The target is a bacterial DUF2470 domain-containing protein.

Target sequence: MSEHPFHKLTTFLKQLEEAHIHYTLACHREDAIMVLVTVPGERWEVEFLGDGSIEVERFLSNGEICGEEALRVLWTKYADPEHAETR

Starting minibinder: RREKPLSEMTDEELEAEADELAMLLLRVALRQAGDEPSEELEEAADEYLEQADEIVERLAALGSGFAQEVRFFLLLIRRARKHGRRFRDVLAEQ

Structure prediction before any mutation:
């Protein structure tokens, strides 16, 4: 198995593509590439660093499926009051 | 930064250099797509692309399967950079 950092990343991406697992890529740190993986109930942040190390953080759903009313919490909590929807 | 000419490098050294350059170039493409460009990386990107291409072609002439894979990804990185597209989208089209 290759120990090259970029090869580790591309191998992982090919595996995600073959498995039809949704992901996006980002670069938020100088020496790392993040693969953000979304699967049912979970979100994974997988960072591939230039030194070949891999850092993983998992975010687990609390299992609640809320209705449309949850969107009002989003706008109430974070939206500018002048642009909040009133219905 | 190289310590010796490509002709004096082992296959493993060439692979490590190509891998490092590919990683760097993908970061350039991702920062461009995310509106967080790095002036330092952008300034060096064309030179690194040239270096990566040279190394990859040398490895490919030696029959390296690693080189063919890196060449493929460098092409995708180049497309993503040129057109401001997300790398994932370019990869998915293949």

All structures here are predicted, and every statement about binding is inferred from them rather than measured.

The first mutant carries D35→Q in binder helix 1, where the aspartate has no lasting contact with the target. It comes out behind the starting design in the prediction and is dropped. The mutant cannot be placed reliably on the target, and the contacts do not explain why.

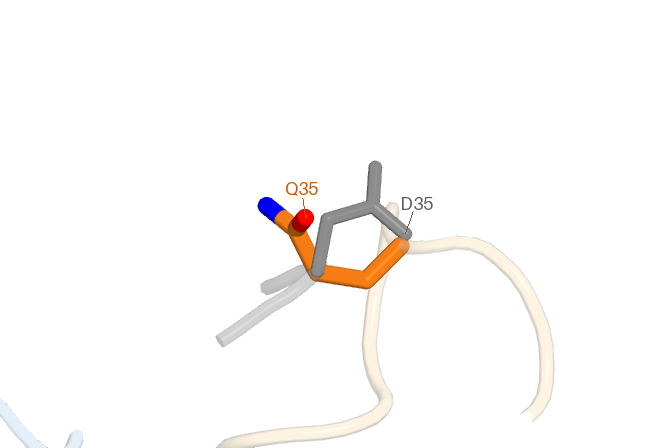
D35→Q, with the old side chain gray and the new one orange; target residues, blue in close-ups, are too distant to appear here. Only one of the repeated predictions is pictured each time, with dashes for its possible hydrogen bonds; the text counts only contacts that most of the models share.

Next, L30→F is paired with R88→I. L30 lies against target L25, A26, C27 and I33, while R88 rests on target Y23 and hydrogen-bonds to its backbone. Predicted affinity is lower, so the starting design stays. The binding mode is uncertain. Isoleucine cannot form that side-chain hydrogen bond and phenylalanine may crowd the strand, so either could be responsible.

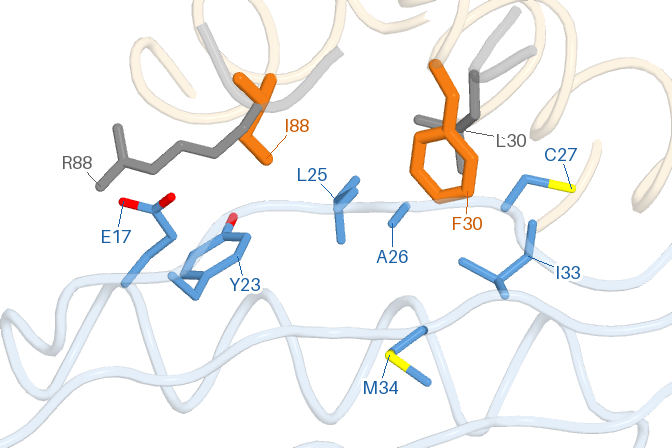
L30→F and R88→I beside target Y23, L25, A26, C27 and I33.

L24→R in helix 1 and V70→M in helix 3 replace residues with no stable target contact. The pair gives a predicted gain and becomes the best design so far. M70 reaches target F6, while R24 stays off the interface. The longer nonpolar side chain at 70 plausibly outweighs weakened contacts from binder E15 and F66 to target H4 and from R31 to target C27, though neither mutation is tested alone.

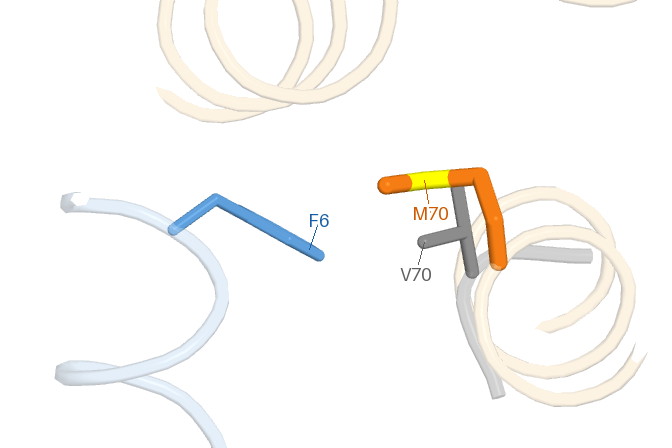
V70→M beside target F6.

E15→A, L30→Y and F87→L come together. E15 grazes target M1 and H4, L30 covers the patch around target C27, and F87 meets target L25. A large predicted loss follows, and none is kept. No dependable complex emerges. As with phenylalanine, a ring at 30 may be too bulky, but the other mutations cloud that reading.

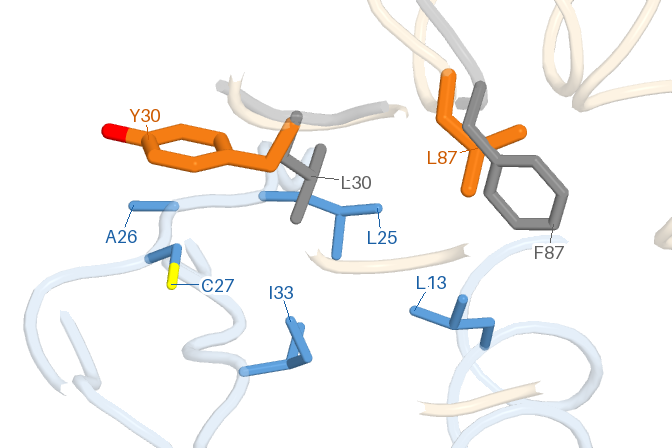
L30→Y and F87→L with target L13, L25, A26, C27 and I33.

In the mutant with A44→F and F66→S, the old alanine has no regular target partner and the old phenylalanine only brushes target H4. It falls far behind the best design so far in the prediction. Its placement is unresolved; adding bulk in helix 2 and removing it in helix 3 may disturb the binder's own packing.

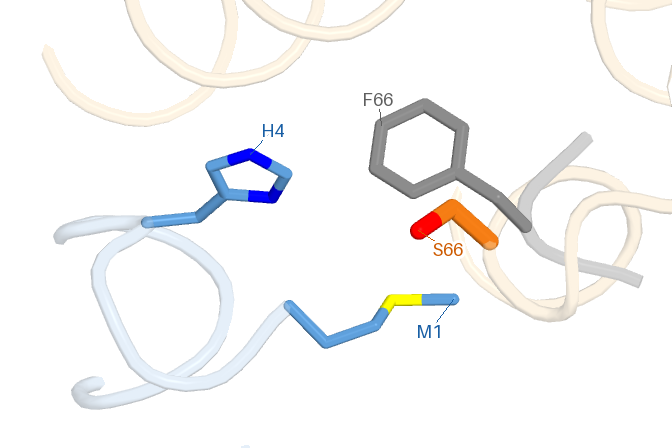
F66→S, overlaid on the earlier design's pose, near target M1 and H4.

D19→E lengthens a helix 1 residue that touches target H4, P5 and F6 and hydrogen-bonds to the backbone of F6 and H7. Predicted affinity is far lower, and D19 stays. No convincing bound arrangement appears. Aspartate probably caps the exposed backbone NH groups at the start of the target helix, a geometry that one extra methylene could spoil.

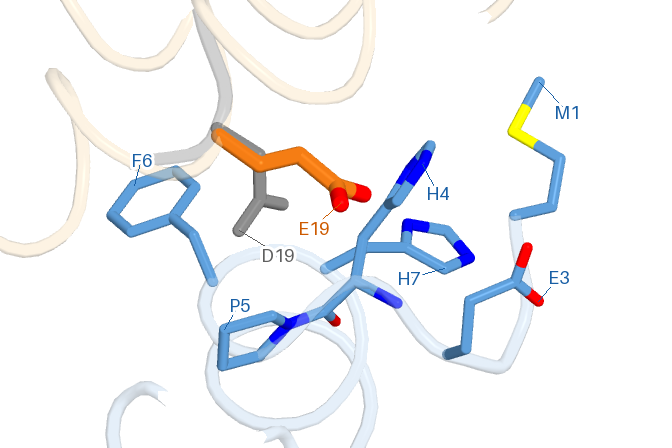
D19→E, overlaid on the earlier design's pose, with target H4, P5, F6 and H7.

F73→Y adds a hydroxyl to a helix 3 ring lying against target F6 and T10. This mutant comes out ahead in the prediction and is carried forward. Y73 has the same partners, so contacts alone do not explain the gain. The hydroxyl may suit the polar surroundings of T10 while the ring keeps covering F6.

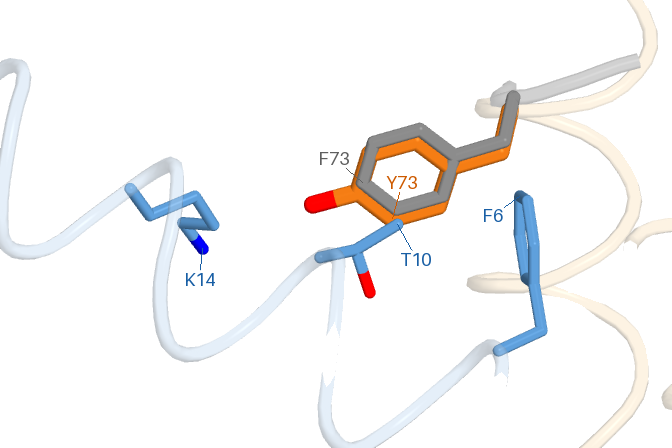
F73→Y with target F6, T10 and K14.

R31→W, E69→R and Y73→T are combined. R31 skims target C27 and E30, E69 skims target H7, and Y73 sits on target F6 and T10. The result is a large predicted loss, and all three are discarded. The binder finds no well-defined position. Losing the ring at 73 could contribute, as could a positive charge at 69 near target K14.

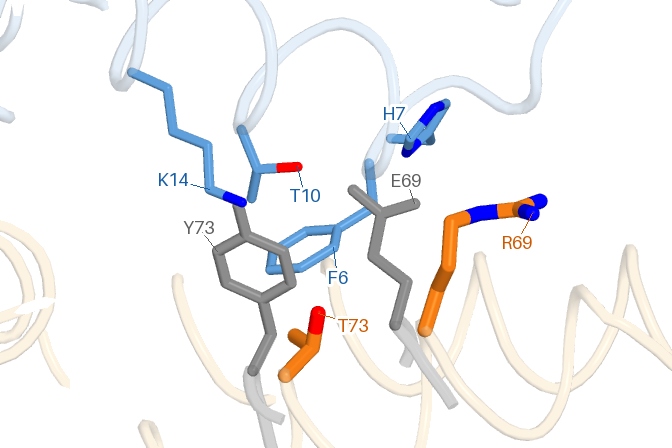
Y73→T and E69→R with target F6, H7, T10 and K14.

On its own, E69→I replaces the glutamate that lightly touches target H7. Predicted affinity is lower, so E69 remains. Isoleucine does settle against H7, but that apparently fails to make up for removing an acidic group from this polar edge.

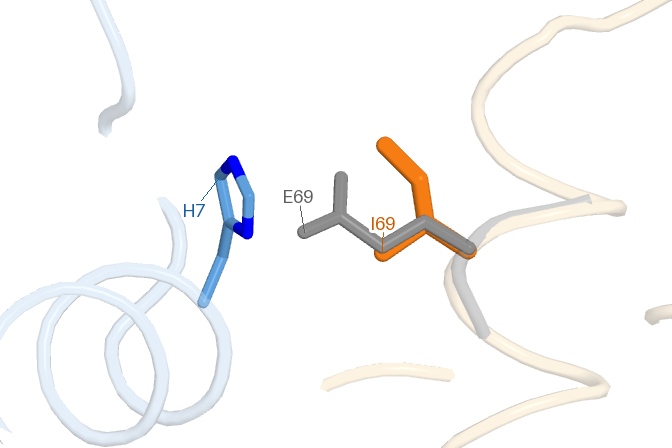
E69→I beside target H7.

T10→S alters a binder loop residue with no persistent target contact. The prediction is essentially unchanged, and the mutation is not adopted. Serine also stays clear of the target, as expected for a conservative change outside the interface.

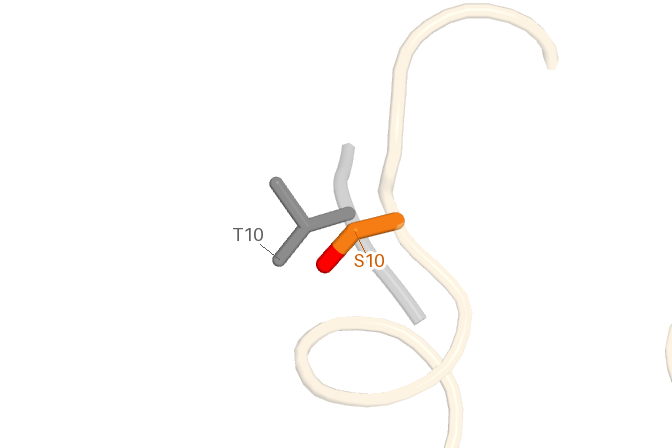
Binder T10→S, with no target residue close enough to draw.

L91→K puts a charge in helix 4, where leucine meets target L13. The mutant lands far behind in the prediction, and L91 is retained. K91 makes no lasting contact and binder I77 loses its contact with target F6, although binder E69 gains a salt bridge to target K14. The nonpolar packing seems to matter more than that charge pair.

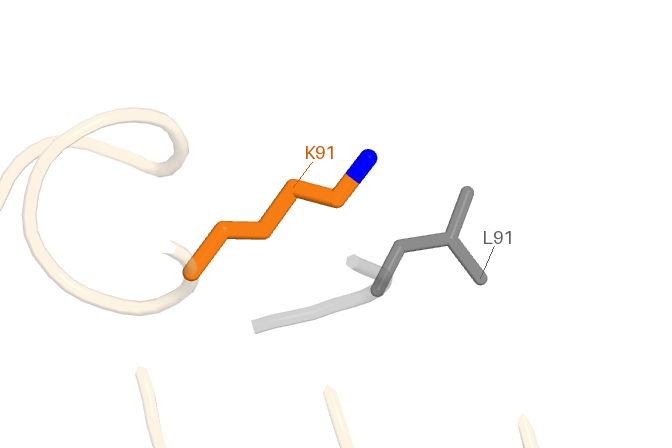
L91→K, with the old binder overlaid on the new pose and no target residue near enough to show.

Another mutant joins R27→Y, Y73→T and I77→L. R27 lies along target C27, E30 and I33 and hydrogen-bonds to the E30 backbone; Y73 touches target F6 and T10, and I77 touches F6. Predicted affinity is much lower, and the set is dropped. Y27 keeps only C27 and E30, without the hydrogen bond, and T73 keeps only F6. Neither L77 nor binder M70 holds F6, so thinner packing around that ring is one likely cause.

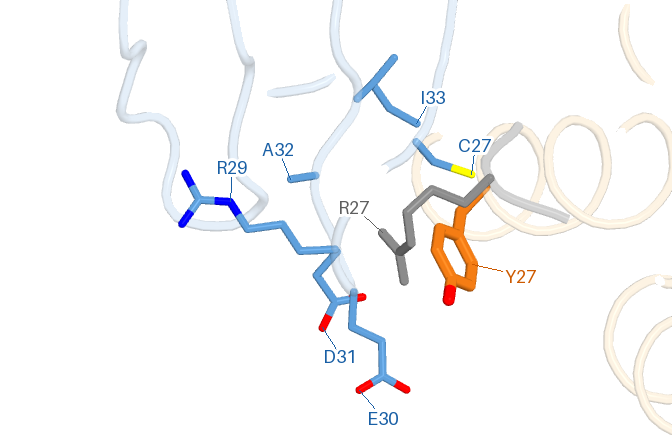
R27→Y with target C27, R29, E30, D31, A32 and I33.

D19→F exchanges the aspartate bonded to the backbone of target F6 and H7 for an aromatic ring. The predicted loss is large, leaving D19 in place. No trustworthy pose results. Phenylalanine cannot accept those hydrogen bonds, and together with D19→E this suggests that the site needs both a carboxylate and a short reach.

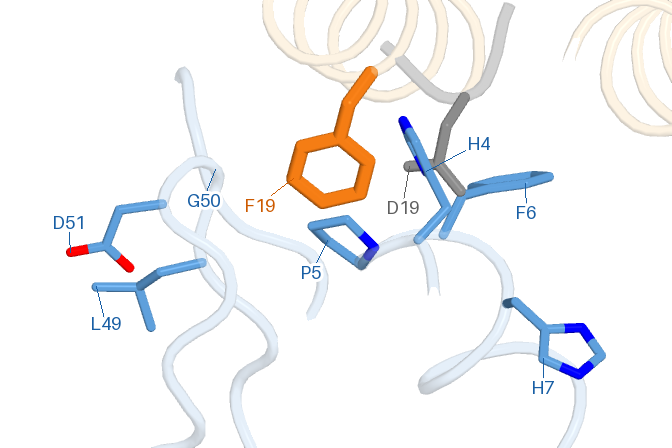
D19→F with target H4, P5, F6, H7 and G50.

E15→R and Y73→L change a marginal neighbour of target H4 and the ring on target F6 and T10. The pair comes out far behind in the prediction and is set aside. R15 still only grazes H4. L73 keeps F6 but loses T10, and binder M70 and I77 both lose F6. A ring at 73 may support this whole cluster, although the charge reversal could also matter.

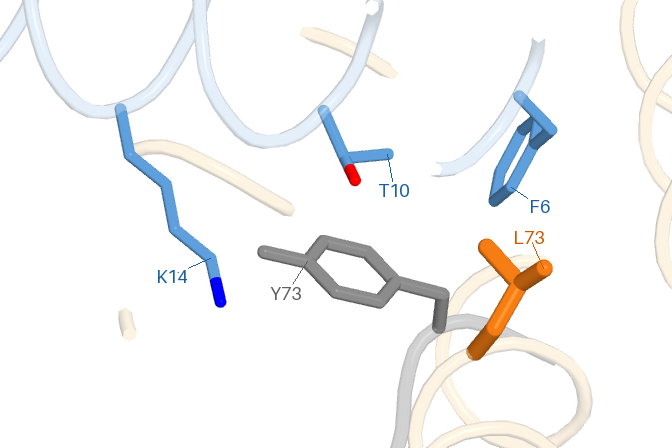
Y73→L with target F6, T10 and K14.

A22→E replaces a small helix 1 residue that sits against target F6. Predicted affinity is far lower, so A22 stays. The complex cannot be modelled with confidence. Glutamate probably lacks room here and would bury a charge against a nonpolar ring.

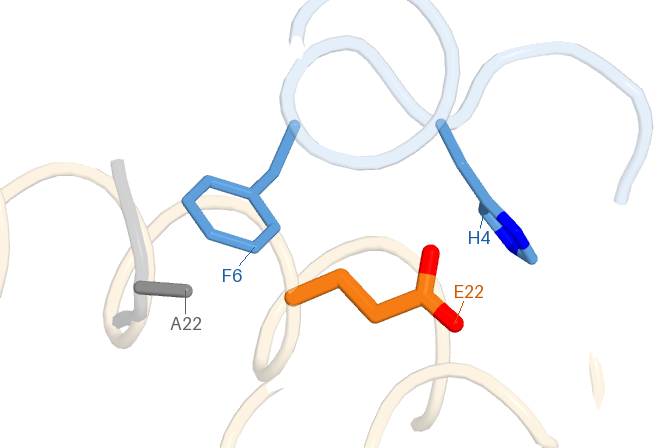
A22→E, overlaid on the earlier design's pose, with target H4 and F6.

E36→G removes a binder loop side chain that has no regular target contact. A predicted gain makes this the best design so far. G36 does not engage the target either, and binder R27 loses its hydrogen bond to the target E30 backbone. The contacts do not account for the gain; glycine may ease the turn after helix 1.

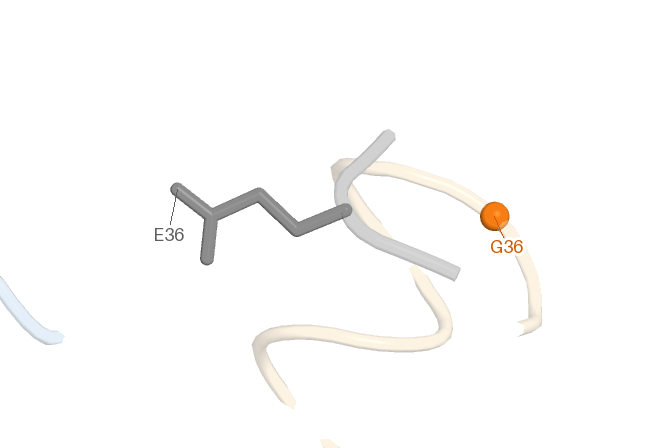
E36→G, with the old binder overlaid on the new pose and no target residue in range.

M23→F arrives with D35→Q and L49→F. M23 touches target P5, F6 and I33, while binder D35 and L49 lie off the interface. The mutant comes out ahead in the prediction, and all three mutations are kept. F23 retains those partners and adds target A32, F48, L49 and G50, whereas Q35 and F49 make no stable contact. Binder R31 regains target C27, while E15 slips off target H4 and D19 off P5. Better filling of a nonpolar pocket is the likeliest reason, especially as D35→Q alone was a predicted loss in the starting design, but F23 is not isolated.

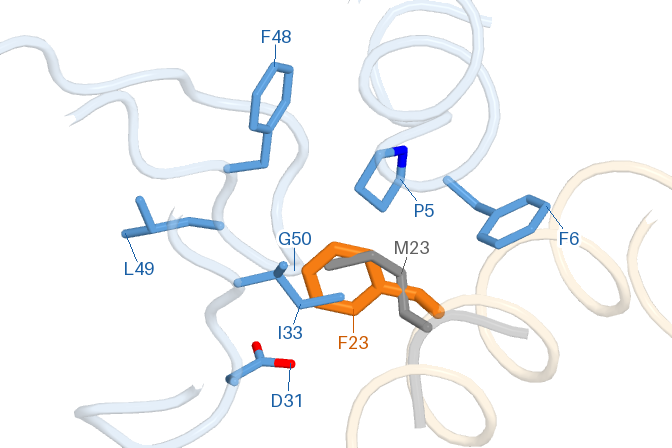
M23→F with target P5, F6, I33, F48, L49 and G50.

F23→L, Y73→F and R88→L change the ring in that pocket, the ring on target F6 and T10, and the arginine bonded to target Y23. Predicted affinity is lower, and none is carried forward. L23 reaches only target F6 and I33. F73 adds target K14, and L88 lies along target Y23, T24 and L25 without the hydrogen bond. Binder R27 trades backbone bonds to target R29 and A32 for one to E30. The emptier pocket, the missing hydroxyl and the lost bonds may each contribute.

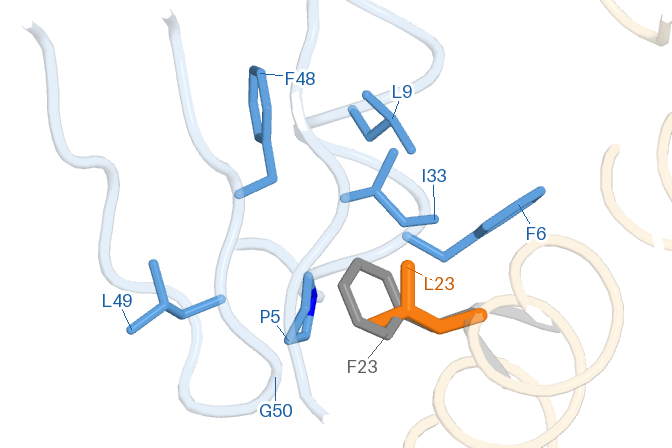
F23→L with target P5, F6, L9, I33, F48, L49 and G50.

The best design overall carries M23→F, L24→R, D35→Q, E36→G, L49→F, V70→M and F73→Y. Its predicted affinity is far higher than that of the starting design, and its interface is modelled with confidence.

Final sequence: RREKPLSEMTDEELEAEADELAFRLLRVALRQAGQGPSEELEEAADEYFEQADEIVERLAALGSGFAQEMRFYLLLIRRARKHGRRFRDVLAEQ

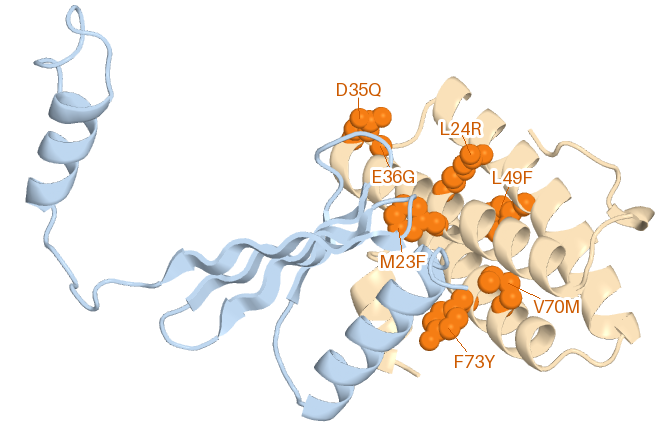
The whole final complex, with the target pale blue, the binder pale orange and the side chains that differ from the start as orange spheres.

The predictions favor a binder that surrounds target F6 with nonpolar side chains: a small A22, aliphatic L26, M70 and I77, and rings at 23 and 73. Tyrosine is preferred to phenylalanine at 73, and F23 extends the packing toward target F48 and G50. Leucines at 30 and 91 cover the target's L25/I33 patch and L13. The hydrogen bonds go to the target backbone, from a short aspartate at 19 to F6 and H7, from R27 to R29 and A32, and from R88 to Y23. Away from the interface, glycine is favored at 36.

The predictions argue against lengthening D19, placing a charge at 22 or 91, and making E69 nonpolar. With less certainty, because those mutations came in groups, they also argue against rings at 30, losing the rings at 23 and 73, and replacing R27 or R88.